The target is a transcriptional regulator HTH-type FeoC domain-containing protein from a Thermoprotei archaeon.

Target sequence: MVFNKILAILRMLNEEKTVDTYVISRKLRIPIEEVESLLGLLLSHGYIEQKEVAVSCHECPLRHSCPVAGRDTMRVYTITSKGKNLLEKRLRS

Starting nanobody, numbered sequentially along its chain: QVQLVESGGGLVQPGGSLRLSCAASRSITNMNIVGWYRQAPGKERESVASHVTGFPTEYADSVKGRFTISRDNAKNTVYLQMNSLKPEDTAVYYCTTFNLPLGEGSWGQGTQVTVSS

Predicted structure:
């Protein structure tokens, strides 16, 4: 159920601090498009924050072989206090 | 906090129909999440139907094609239409709502549904 997916994403972010969409999709077995929609919902209501972080292979001369080639940063997400409060309410499904 | 009161449960024969209602004490227009859960004796609570605004409505596999969740914001009411009822559907049914902007949600007290000949 979608609400259970919301709680799973928030729990993952609470435990792992920062993750990208591909890590979330792989670990939770949720299609990447749905992960993006769920993250959009959580962002719009203030349950998570989006950050751009520097990519270590940014200065590599062969960065075209890097998974993030053509980017100076990658997008990661972190849980907010509002998101932590939702987890603490223990809404069991 | 919003108060939720379920009604419409009762005793019904297999193959029968019931419509559960969940009356809210405040407007549910901003309730982004509405759902129905059930708990049979000795079992864990399971999700039956849920709707999140902007996402497809989801049903448990055991009820797909037989149950339909709906809402009437003008009446502050969430419904569960239950058709082709089976003995396995016997449980206490709970409704839930959640307001994502405010981070607030509620559960009802439940209504008993018994499917027996």
């Amino acid at each position: 159920m979608v609400f259970n997916k919301i709680l799973a994403i928030l729990r993952m972010l609470n435990e792992e601090k920062t993750v990208d969409t591909y890590v979330i999709s792989r670990k939770l077995r949720i299609p990447i498009e749905e992960v993006e929609s769920l993250l959009g919902l959580l962002l719009s209501h203030g349950y998570i924050e989006q950050k751009e972080v520097a990519v270590s292979c940014h200065e590599c001369p062969l960065r075209h072989s890097c998974p993030v080639a053509g980017r100076d940063t990658m997008r990661v997400y972190t849980i907010t206090s509002k998101g932590k409060n939702l987890l603490e309410k223990r809404l069991r499904s | 906090q919003v108060q939720l009161v379920e009604s419409g449960g009762g005793l019904v024969q297999p193959g029968g129909s019931l419509r559960l209602s969940c009356a809210a004490s405040r407007s549910i227009t901003n309730m982004n999440i509405v759902g129905w859960y059930r708990q049979a004796p000795g079992k864990e609570r399971e999700s039956v139907a849920s709707h999140v605004t902007g996402f497809p409505t989801e049903y448990a596999d055991s009820v797909k094609g037989r149950f339909t969740i709906s809402r009437d914001n003008a009446k502050n009411t969430v419904y569960l239409q239950m058709n082709s009822l089976k003995p396995e559907d016997t449980a206490v049914y709970y409704c839930t709502t959640f307001n994502l902007p405010l981070g607030e949600g509620s559960w009802g007290q439940g209504t008993q549904v018994t499917v027996s000949s």

Every structure and binding effect here is computed, and would need an experiment to confirm it.

## Trial 1: S50V+V52Y

If we introduce S50V+V52Y, the predicted verdict for binding is impairment. Both positions are in the nanobody's CDR2, where S50 grazes target M1 and V2, and V52 rests against target V2. The variant cannot be placed reliably, so we have no new contacts to read. The larger side chains may crowd the target's N-terminus. The starting sequence remains our working design.

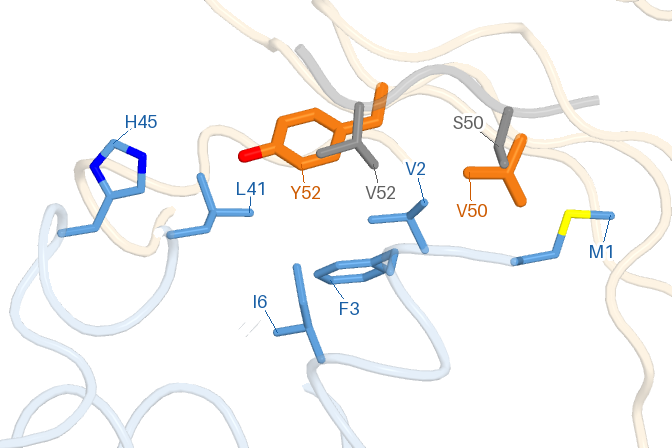
S50V+V52Y near target M1, V2 and F3, with old side chains in gray, new ones in orange and target residues in blue. In every panel, a dashed line is a polar contact in that particular model; the text goes by what most predictions agree on, which may be fewer bonds.

## Trial 2: N32H+G54Y+F55L

N32H+G54Y+F55L: a worse binder, by prediction. In CDR1, N32 only brushes target H45. In CDR2, G54 has no steady partner, while F55 lies against target V2, S37 and L38. No dependable complex emerges. Shrinking the ring or losing glycine's flexibility could matter, but we cannot separate the substitutions, and we keep none.

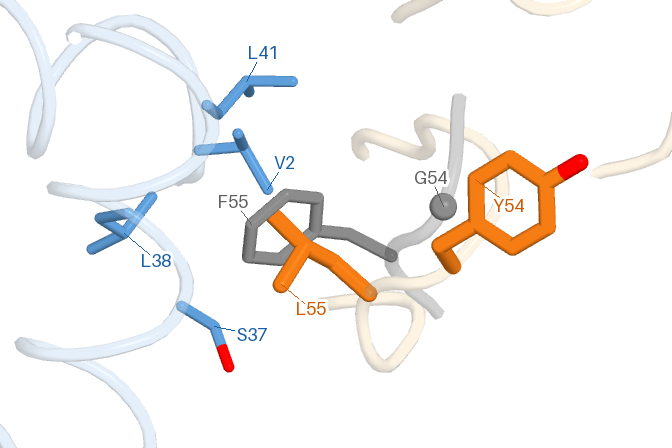
G54Y and F55L with target V2, S37, L38 and L41.

## Trial 3: F98N

The F98N variant gives a predicted loss of affinity. F98, in CDR3, makes a hydrophobic contact with target L86, and with asparagine the binding arrangement becomes uncertain. A small polar amide is probably a poor replacement for a ring beside leucine. F98 stays.

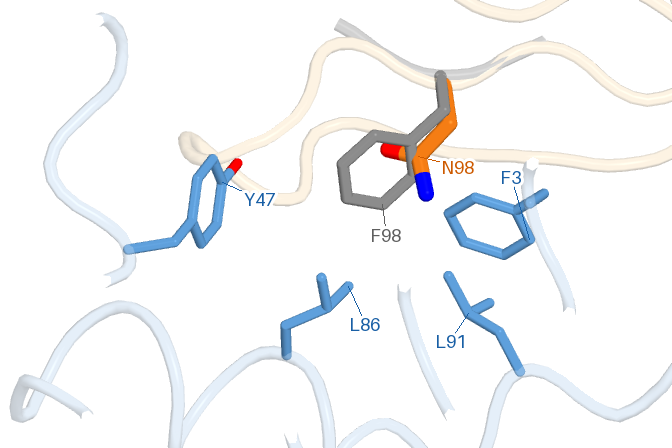
F98N laid onto the earlier design's pose, with target F3, Y47 and L86.

## Trial 4: S50A+F55Y

Introducing S50A+F55Y is expected to lower binding to the target. One hydroxyl leaves position 50, near target M1 and V2, and another joins the ring that meets target V2, S37 and L38. Small as these changes are, the variant has no trustworthy placement, and we cannot tell which is responsible. We set both aside.

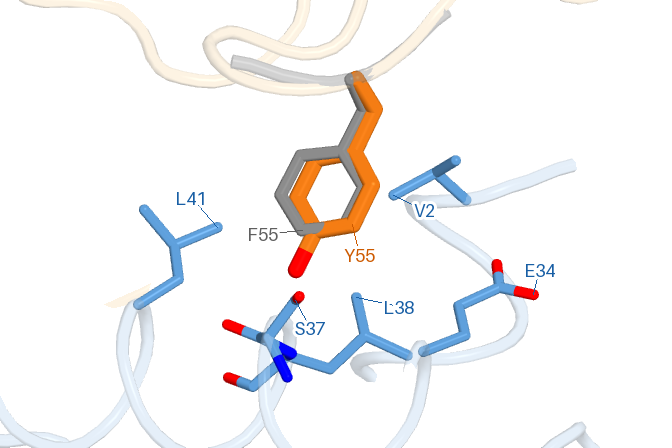
F55Y laid onto the earlier design's pose, with target V2, S37 and L38.

## Trial 5: P101E

With P101E, the computed verdict is improvement. The CDR3 proline leans on target H45, and its backbone hydrogen-bonds to target K82. Glutamate keeps that backbone bond and forms a hydrogen bond with H45. A carboxylate can accept a bond from histidine, which proline's ring cannot, and that plausibly explains the gain. E101 enters the working design.

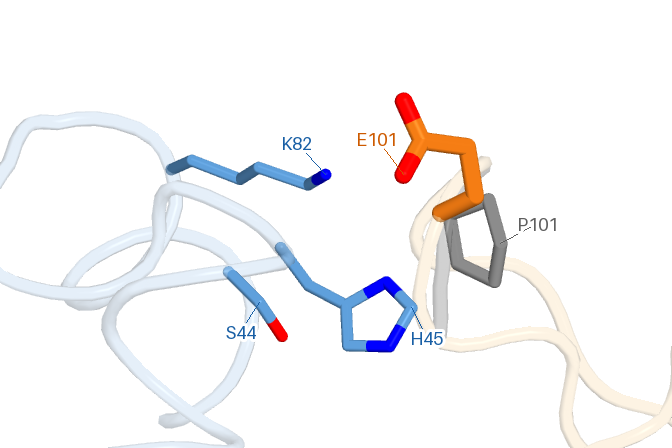
P101E with target S44, H45 and K82.

## Trial 6: F55Y+Y59R+G103L

F55Y+Y59R+G103L: a much worse binder in the prediction. Besides altering the ring against target V2, S37 and L38, this puts a positive charge at CDR2 position 59, which skims target M1. It also adds bulk at CDR3's G103, whose backbone bonds to target K89. With no credible complex to inspect, the cause stays open, and the working design stands.

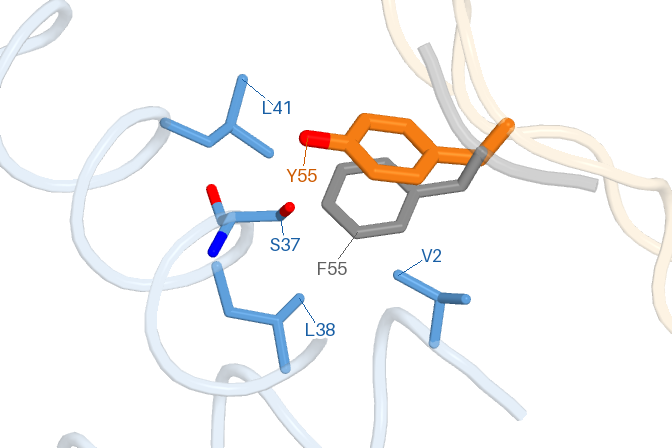
F55Y laid onto the earlier design's pose, with target V2, S37, L38 and L41.

## Trial 7: E58W

The E58W variant shows a large predicted loss of affinity. E58, in CDR2, sits against target M1 and hydrogen-bonds to the backbone of target V2. With tryptophan, the nanobody finds no convincing position. The bulky indole cannot accept hydrogen bonds as a carboxylate does, so it probably suits this end of the target chain poorly. We keep E58.

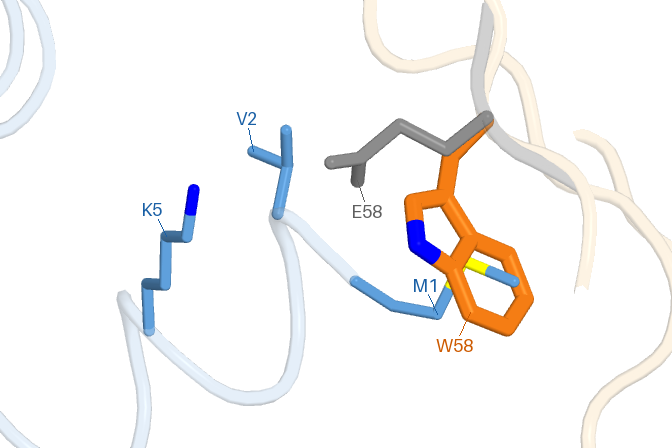
E58W laid onto the earlier design's pose, with target M1, V2 and K5.

## Trial 8: N32Y

Introducing N32Y is predicted to lower binding sharply. The nanobody's N32 makes only glancing contact with target H45, yet tyrosine here leaves the whole complex uncertain. That faint contact does not explain so large an effect. Perhaps tyrosine is too long for the space, or disturbs CDR1. N32 stays.

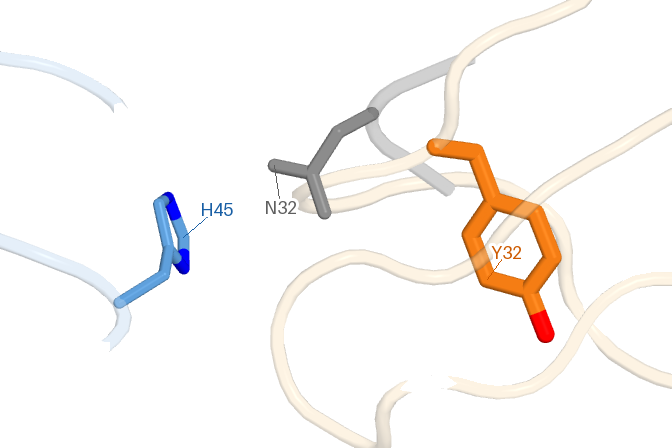
N32Y with target H45.

## Trial 9: N32H+F55L+T57P

If we introduce N32H+F55L+T57P, the modelled verdict is impairment. This time we can read the contacts. H32 settles against target H45, and L55 keeps target S37 and L38 but trades V2 for E34. CDR2 position 57 has no steady partner before or after, and the nanobody's F98 gains target F3.

Exchanging a hydrophobic neighbour for a charged one may be a poor bargain for leucine, though this trial doesn't isolate it. Notice that added contacts need not mean a better design. We carry nothing forward.

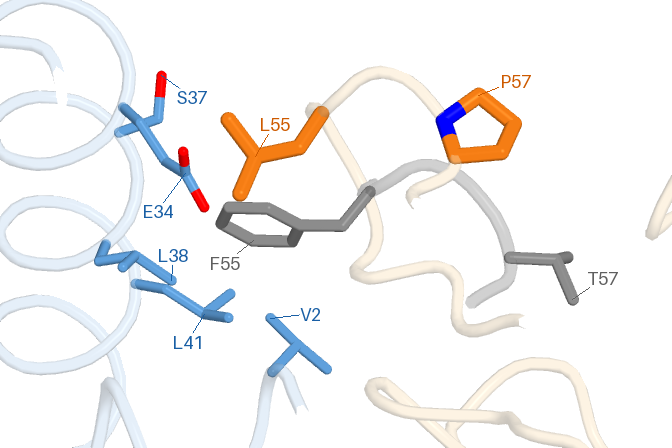
F55L and T57P with target V2, E34, S37 and L38.

## Trial 10: S50P+F55V+L100M

S50P+F55V+L100M: a far worse binder, as computed. L100, in CDR3, nestles among target L41, H45 and Y47, while its backbone bonds to target Y47 and K82. We reshape that side chain, shrink F55 beside target V2, S37 and L38, and constrain the backbone near target M1 with proline. Any of these could explain why no reliable arrangement appears. We discard all three.

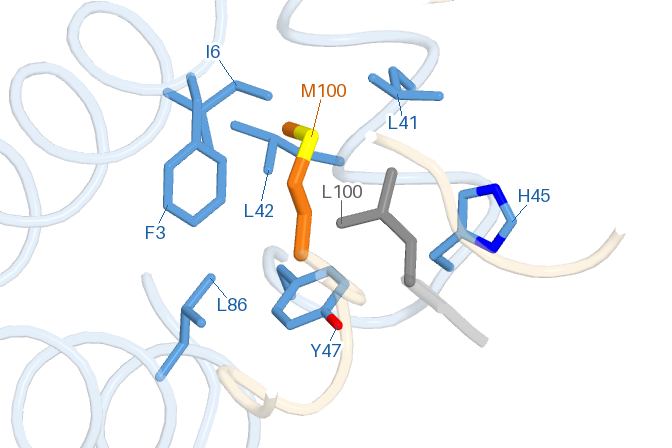
L100M laid onto the earlier design's pose, with target L41, H45, Y47 and their neighbours.

## Trial 11: L100H

The L100H variant suffers a large predicted drop in affinity. Here position 100 changes alone, and again the complex is unresolved. Histidine is flat and polar, so we infer that the site formed by target L41, H45 and Y47 prefers leucine's branched, nonpolar shape. L100 stays.

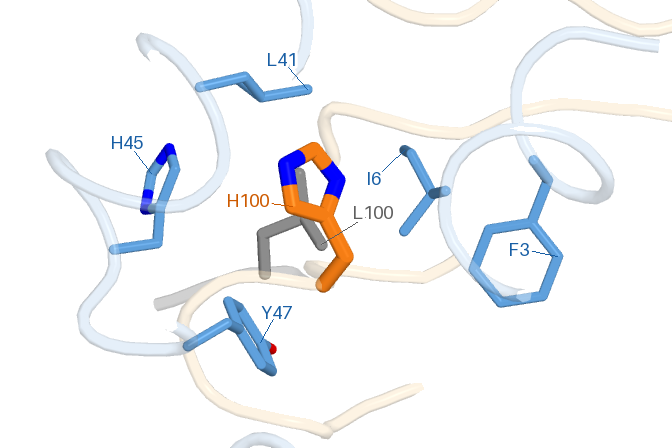
L100H laid onto the earlier design's pose, with target L41, H45 and Y47.

## Trial 12: S50D+G103S

Introducing S50D+G103S is predicted to raise binding to the target. Where S50 hardly reached target M1, D50 lies against M1 and V2 and hydrogen-bonds to the backbone of target V2 and F3. Aspartate is well suited to accepting bonds from exposed backbone NH groups near the start of a helix.

S103 keeps the backbone bond to target K89 and now touches and hydrogen-bonds to target Y47. The nanobody's E58 also gains contact with V2 and a bond to the M1 backbone. Either substitution could be helping, and both join the working design.

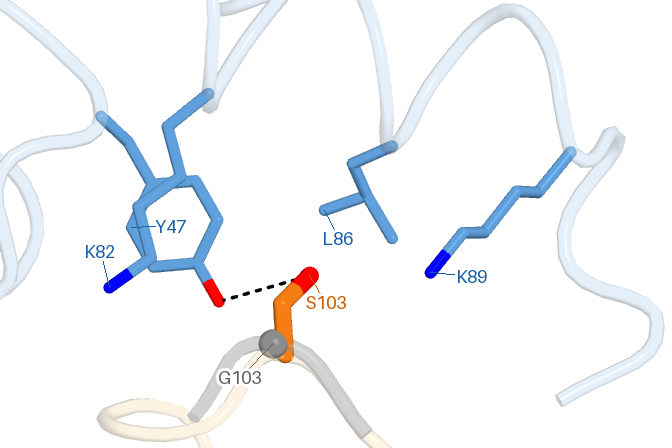
G103S with target Y47, K82, L86 and K89.

## Trial 13: L100Q

With L100Q, the predicted verdict is severe impairment. Glutamine brings a polar amide to leucine's place among target L41, H45 and Y47, and the variant cannot be positioned with confidence. Together with histidine, this suggests that the site wants a hydrophobic side chain. We retain L100.

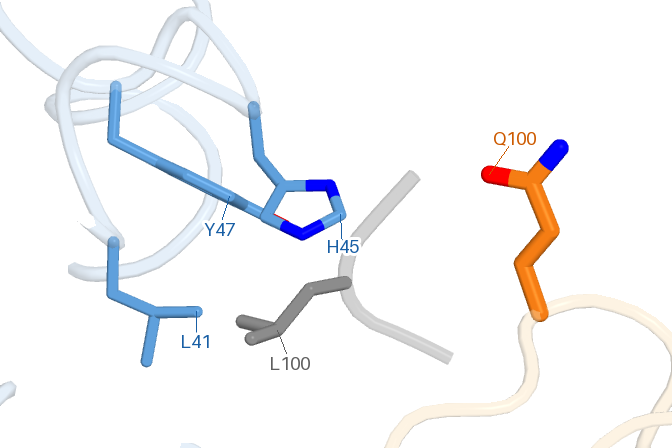
L100Q laid onto the earlier design's pose, with target L41, H45 and Y47.

## Trial 14: D50T+P56I

D50T+P56I: a much weaker binder, by prediction. Threonine removes the carboxylate that bonds to the backbone of target V2 and F3. Isoleucine replaces a CDR2 proline that only grazes V2 but may hold the loop in shape. There is no dependable structure to tell these explanations apart, and we keep neither substitution.

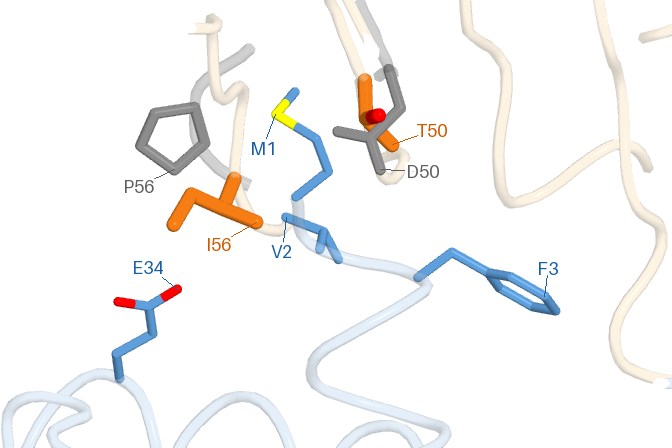
D50T+P56I with target M1, V2, F3 and E34.

## Trial 15: D50S+E101A

The D50S+E101A variant gives a large computed loss of affinity. S50 still touches target M1, but its contact with V2 and the bonds to the V2 and F3 backbone are gone. A101 bonds to target H45 and K82 through its backbone alone. The loss fits a role for the carboxylates, without telling us each one's share. D50 and E101 stay.

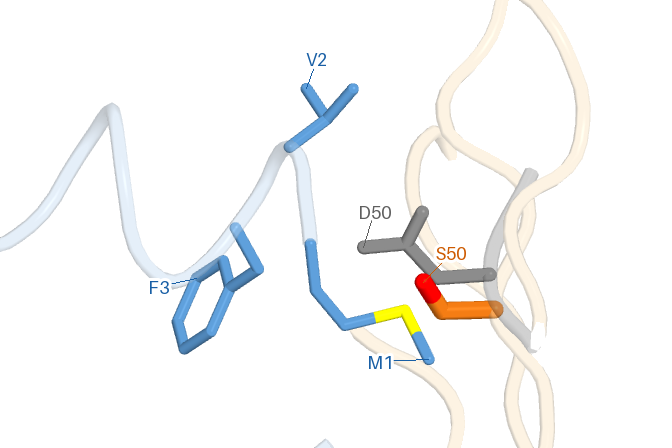
D50S with target M1, V2 and F3.

## Trial 16: I33M+T57P+Y59D

Introducing I33M+T57P+Y59D is expected to strengthen binding. In CDR1, M33 rests on target F3 just as isoleucine did. P57 still has no steady partner, and D59, like the tyrosine, merely skims target M1, so the contacts don't explain the gain. Flexible methionine might fit F3 better, proline might stiffen CDR2, or the negative charge might suit the target's N-terminus. All three enter the working design.

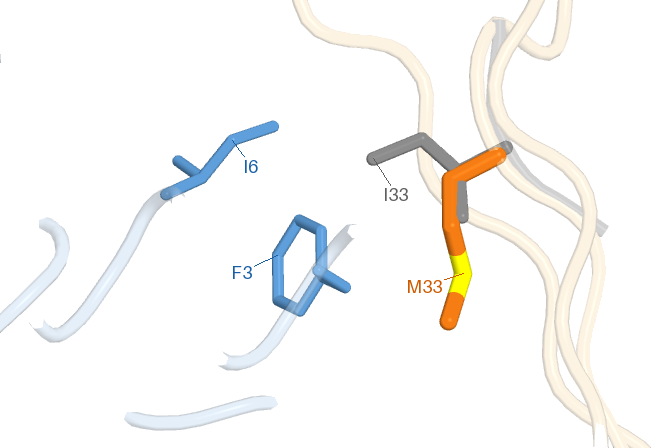
I33M with target F3 and I6.

## Trial 17: V52A+F55Y+T96D

If we introduce V52A+F55Y+T96D, the modelled verdict is severe impairment. A52 still meets target V2, and Y55 keeps V2 and L38 while hydrogen-bonding to target S37. CDR3 position 96, previously without a steady partner, forms a salt bridge with target R90, which the nanobody's W107 also reaches.

Meanwhile, the nanobody's D50 and E58 lose their close fit to V2, and L100 loses its backbone bond to target K82. The new contacts may come at the price of shifting the established ones. The working design is unchanged.

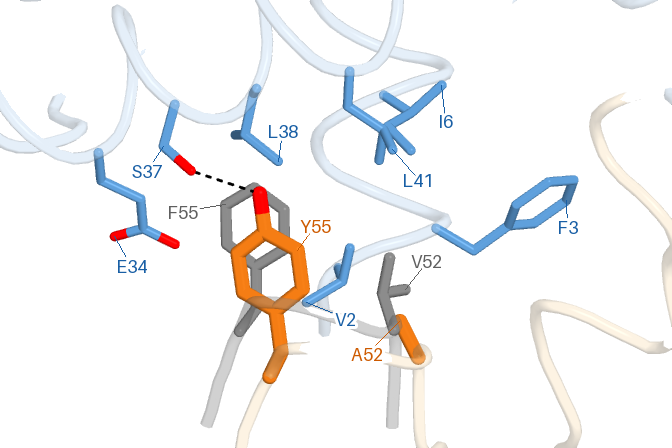
V52A and F55Y with target V2, F3, S37 and L38.

## Trial 18: D50G+T97S

D50G+T97S: a far worse binder in the prediction. G50 only brushes target M1, giving up the bonds to the target V2 and F3 backbone. CDR3 position 97 has no steady target contact either way. The nanobody's E58 shifts its backbone partner from M1 to V2 and loses a salt bridge with target K5, while F98 loses target F3. Removing aspartate is the likelier cause, though it isn't isolated. We drop both substitutions.

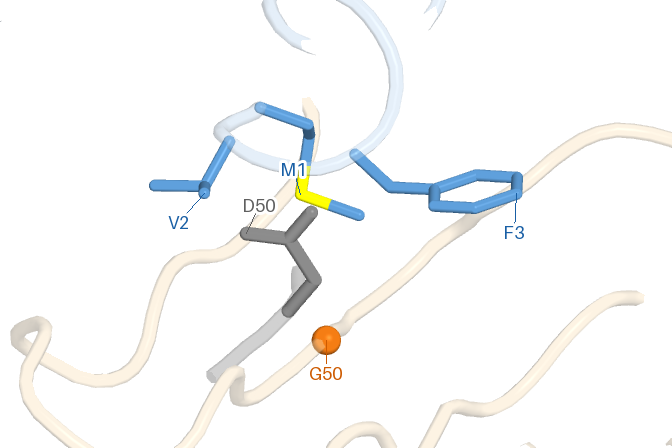
D50G with target M1, V2 and F3.

## Trial 19: V52I+E101Y

The V52I+E101Y variant shows a predicted loss of affinity. I52 keeps target V2 and extends to F3. Y101 keeps the backbone bond to target K82 but loses the hydrogen bond to H45. That lost bond may outweigh the added contact, or isoleucine may fit too tightly. We keep V52 and E101.

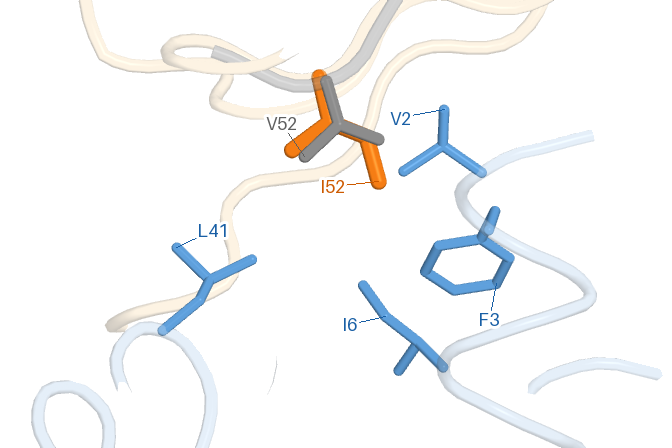
V52I with target V2, F3, I6 and L41.

## The resulting design

The best design overall comes from trial 16 and carries I33M+S50D+T57P+Y59D+P101E+G103S. It is predicted to bind far better than the starting nanobody, and its interface is modelled with confidence.

Final sequence: QVQLVESGGGLVQPGGSLRLSCAASRSITNMNMVGWYRQAPGKERESVADHVTGFPPEDADSVKGRFTISRDNAKNTVYLQMNSLKPEDTAVYYCTTFNLELSEGSWGQGTQVTVSS

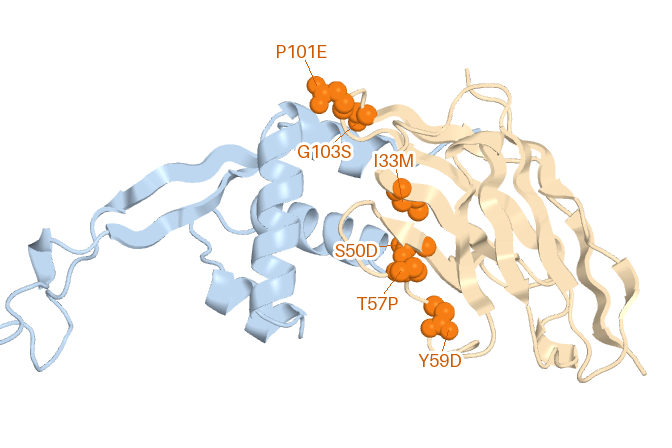
The whole final complex, with the target in pale blue, the binder in pale orange and the side chains that differ from the start as orange spheres.

## What this target wants

At the target's N-terminus, the predictions favor acidic hydrogen-bond acceptors. The nanobody's D50 engages the backbone of target V2 and F3, while E58 binds the M1 backbone and pairs with K5, despite lying near target E34. Nonpolar side chains surround these bonds: M33 on target F3, V52 on V2, F55 across V2, S37 and L38, and F98 against F3 and L86.

In CDR3, they favor leucine at 100 among target L41, H45 and Y47, glutamate at 101 to bond with H45, and a small serine at 103 beside Y47. Of the retained substitutions, only P101E shows its benefit alone.

The predictions argue against polar side chains at 98 or 100, tryptophan at 58 and tyrosine at 32. Every variant that gives up D50, E101, V52 or F55 also fares worse, though always alongside other substitutions. Above all, they favor additions that preserve the hold on both the target's N-terminus and its H45 and Y47 patch.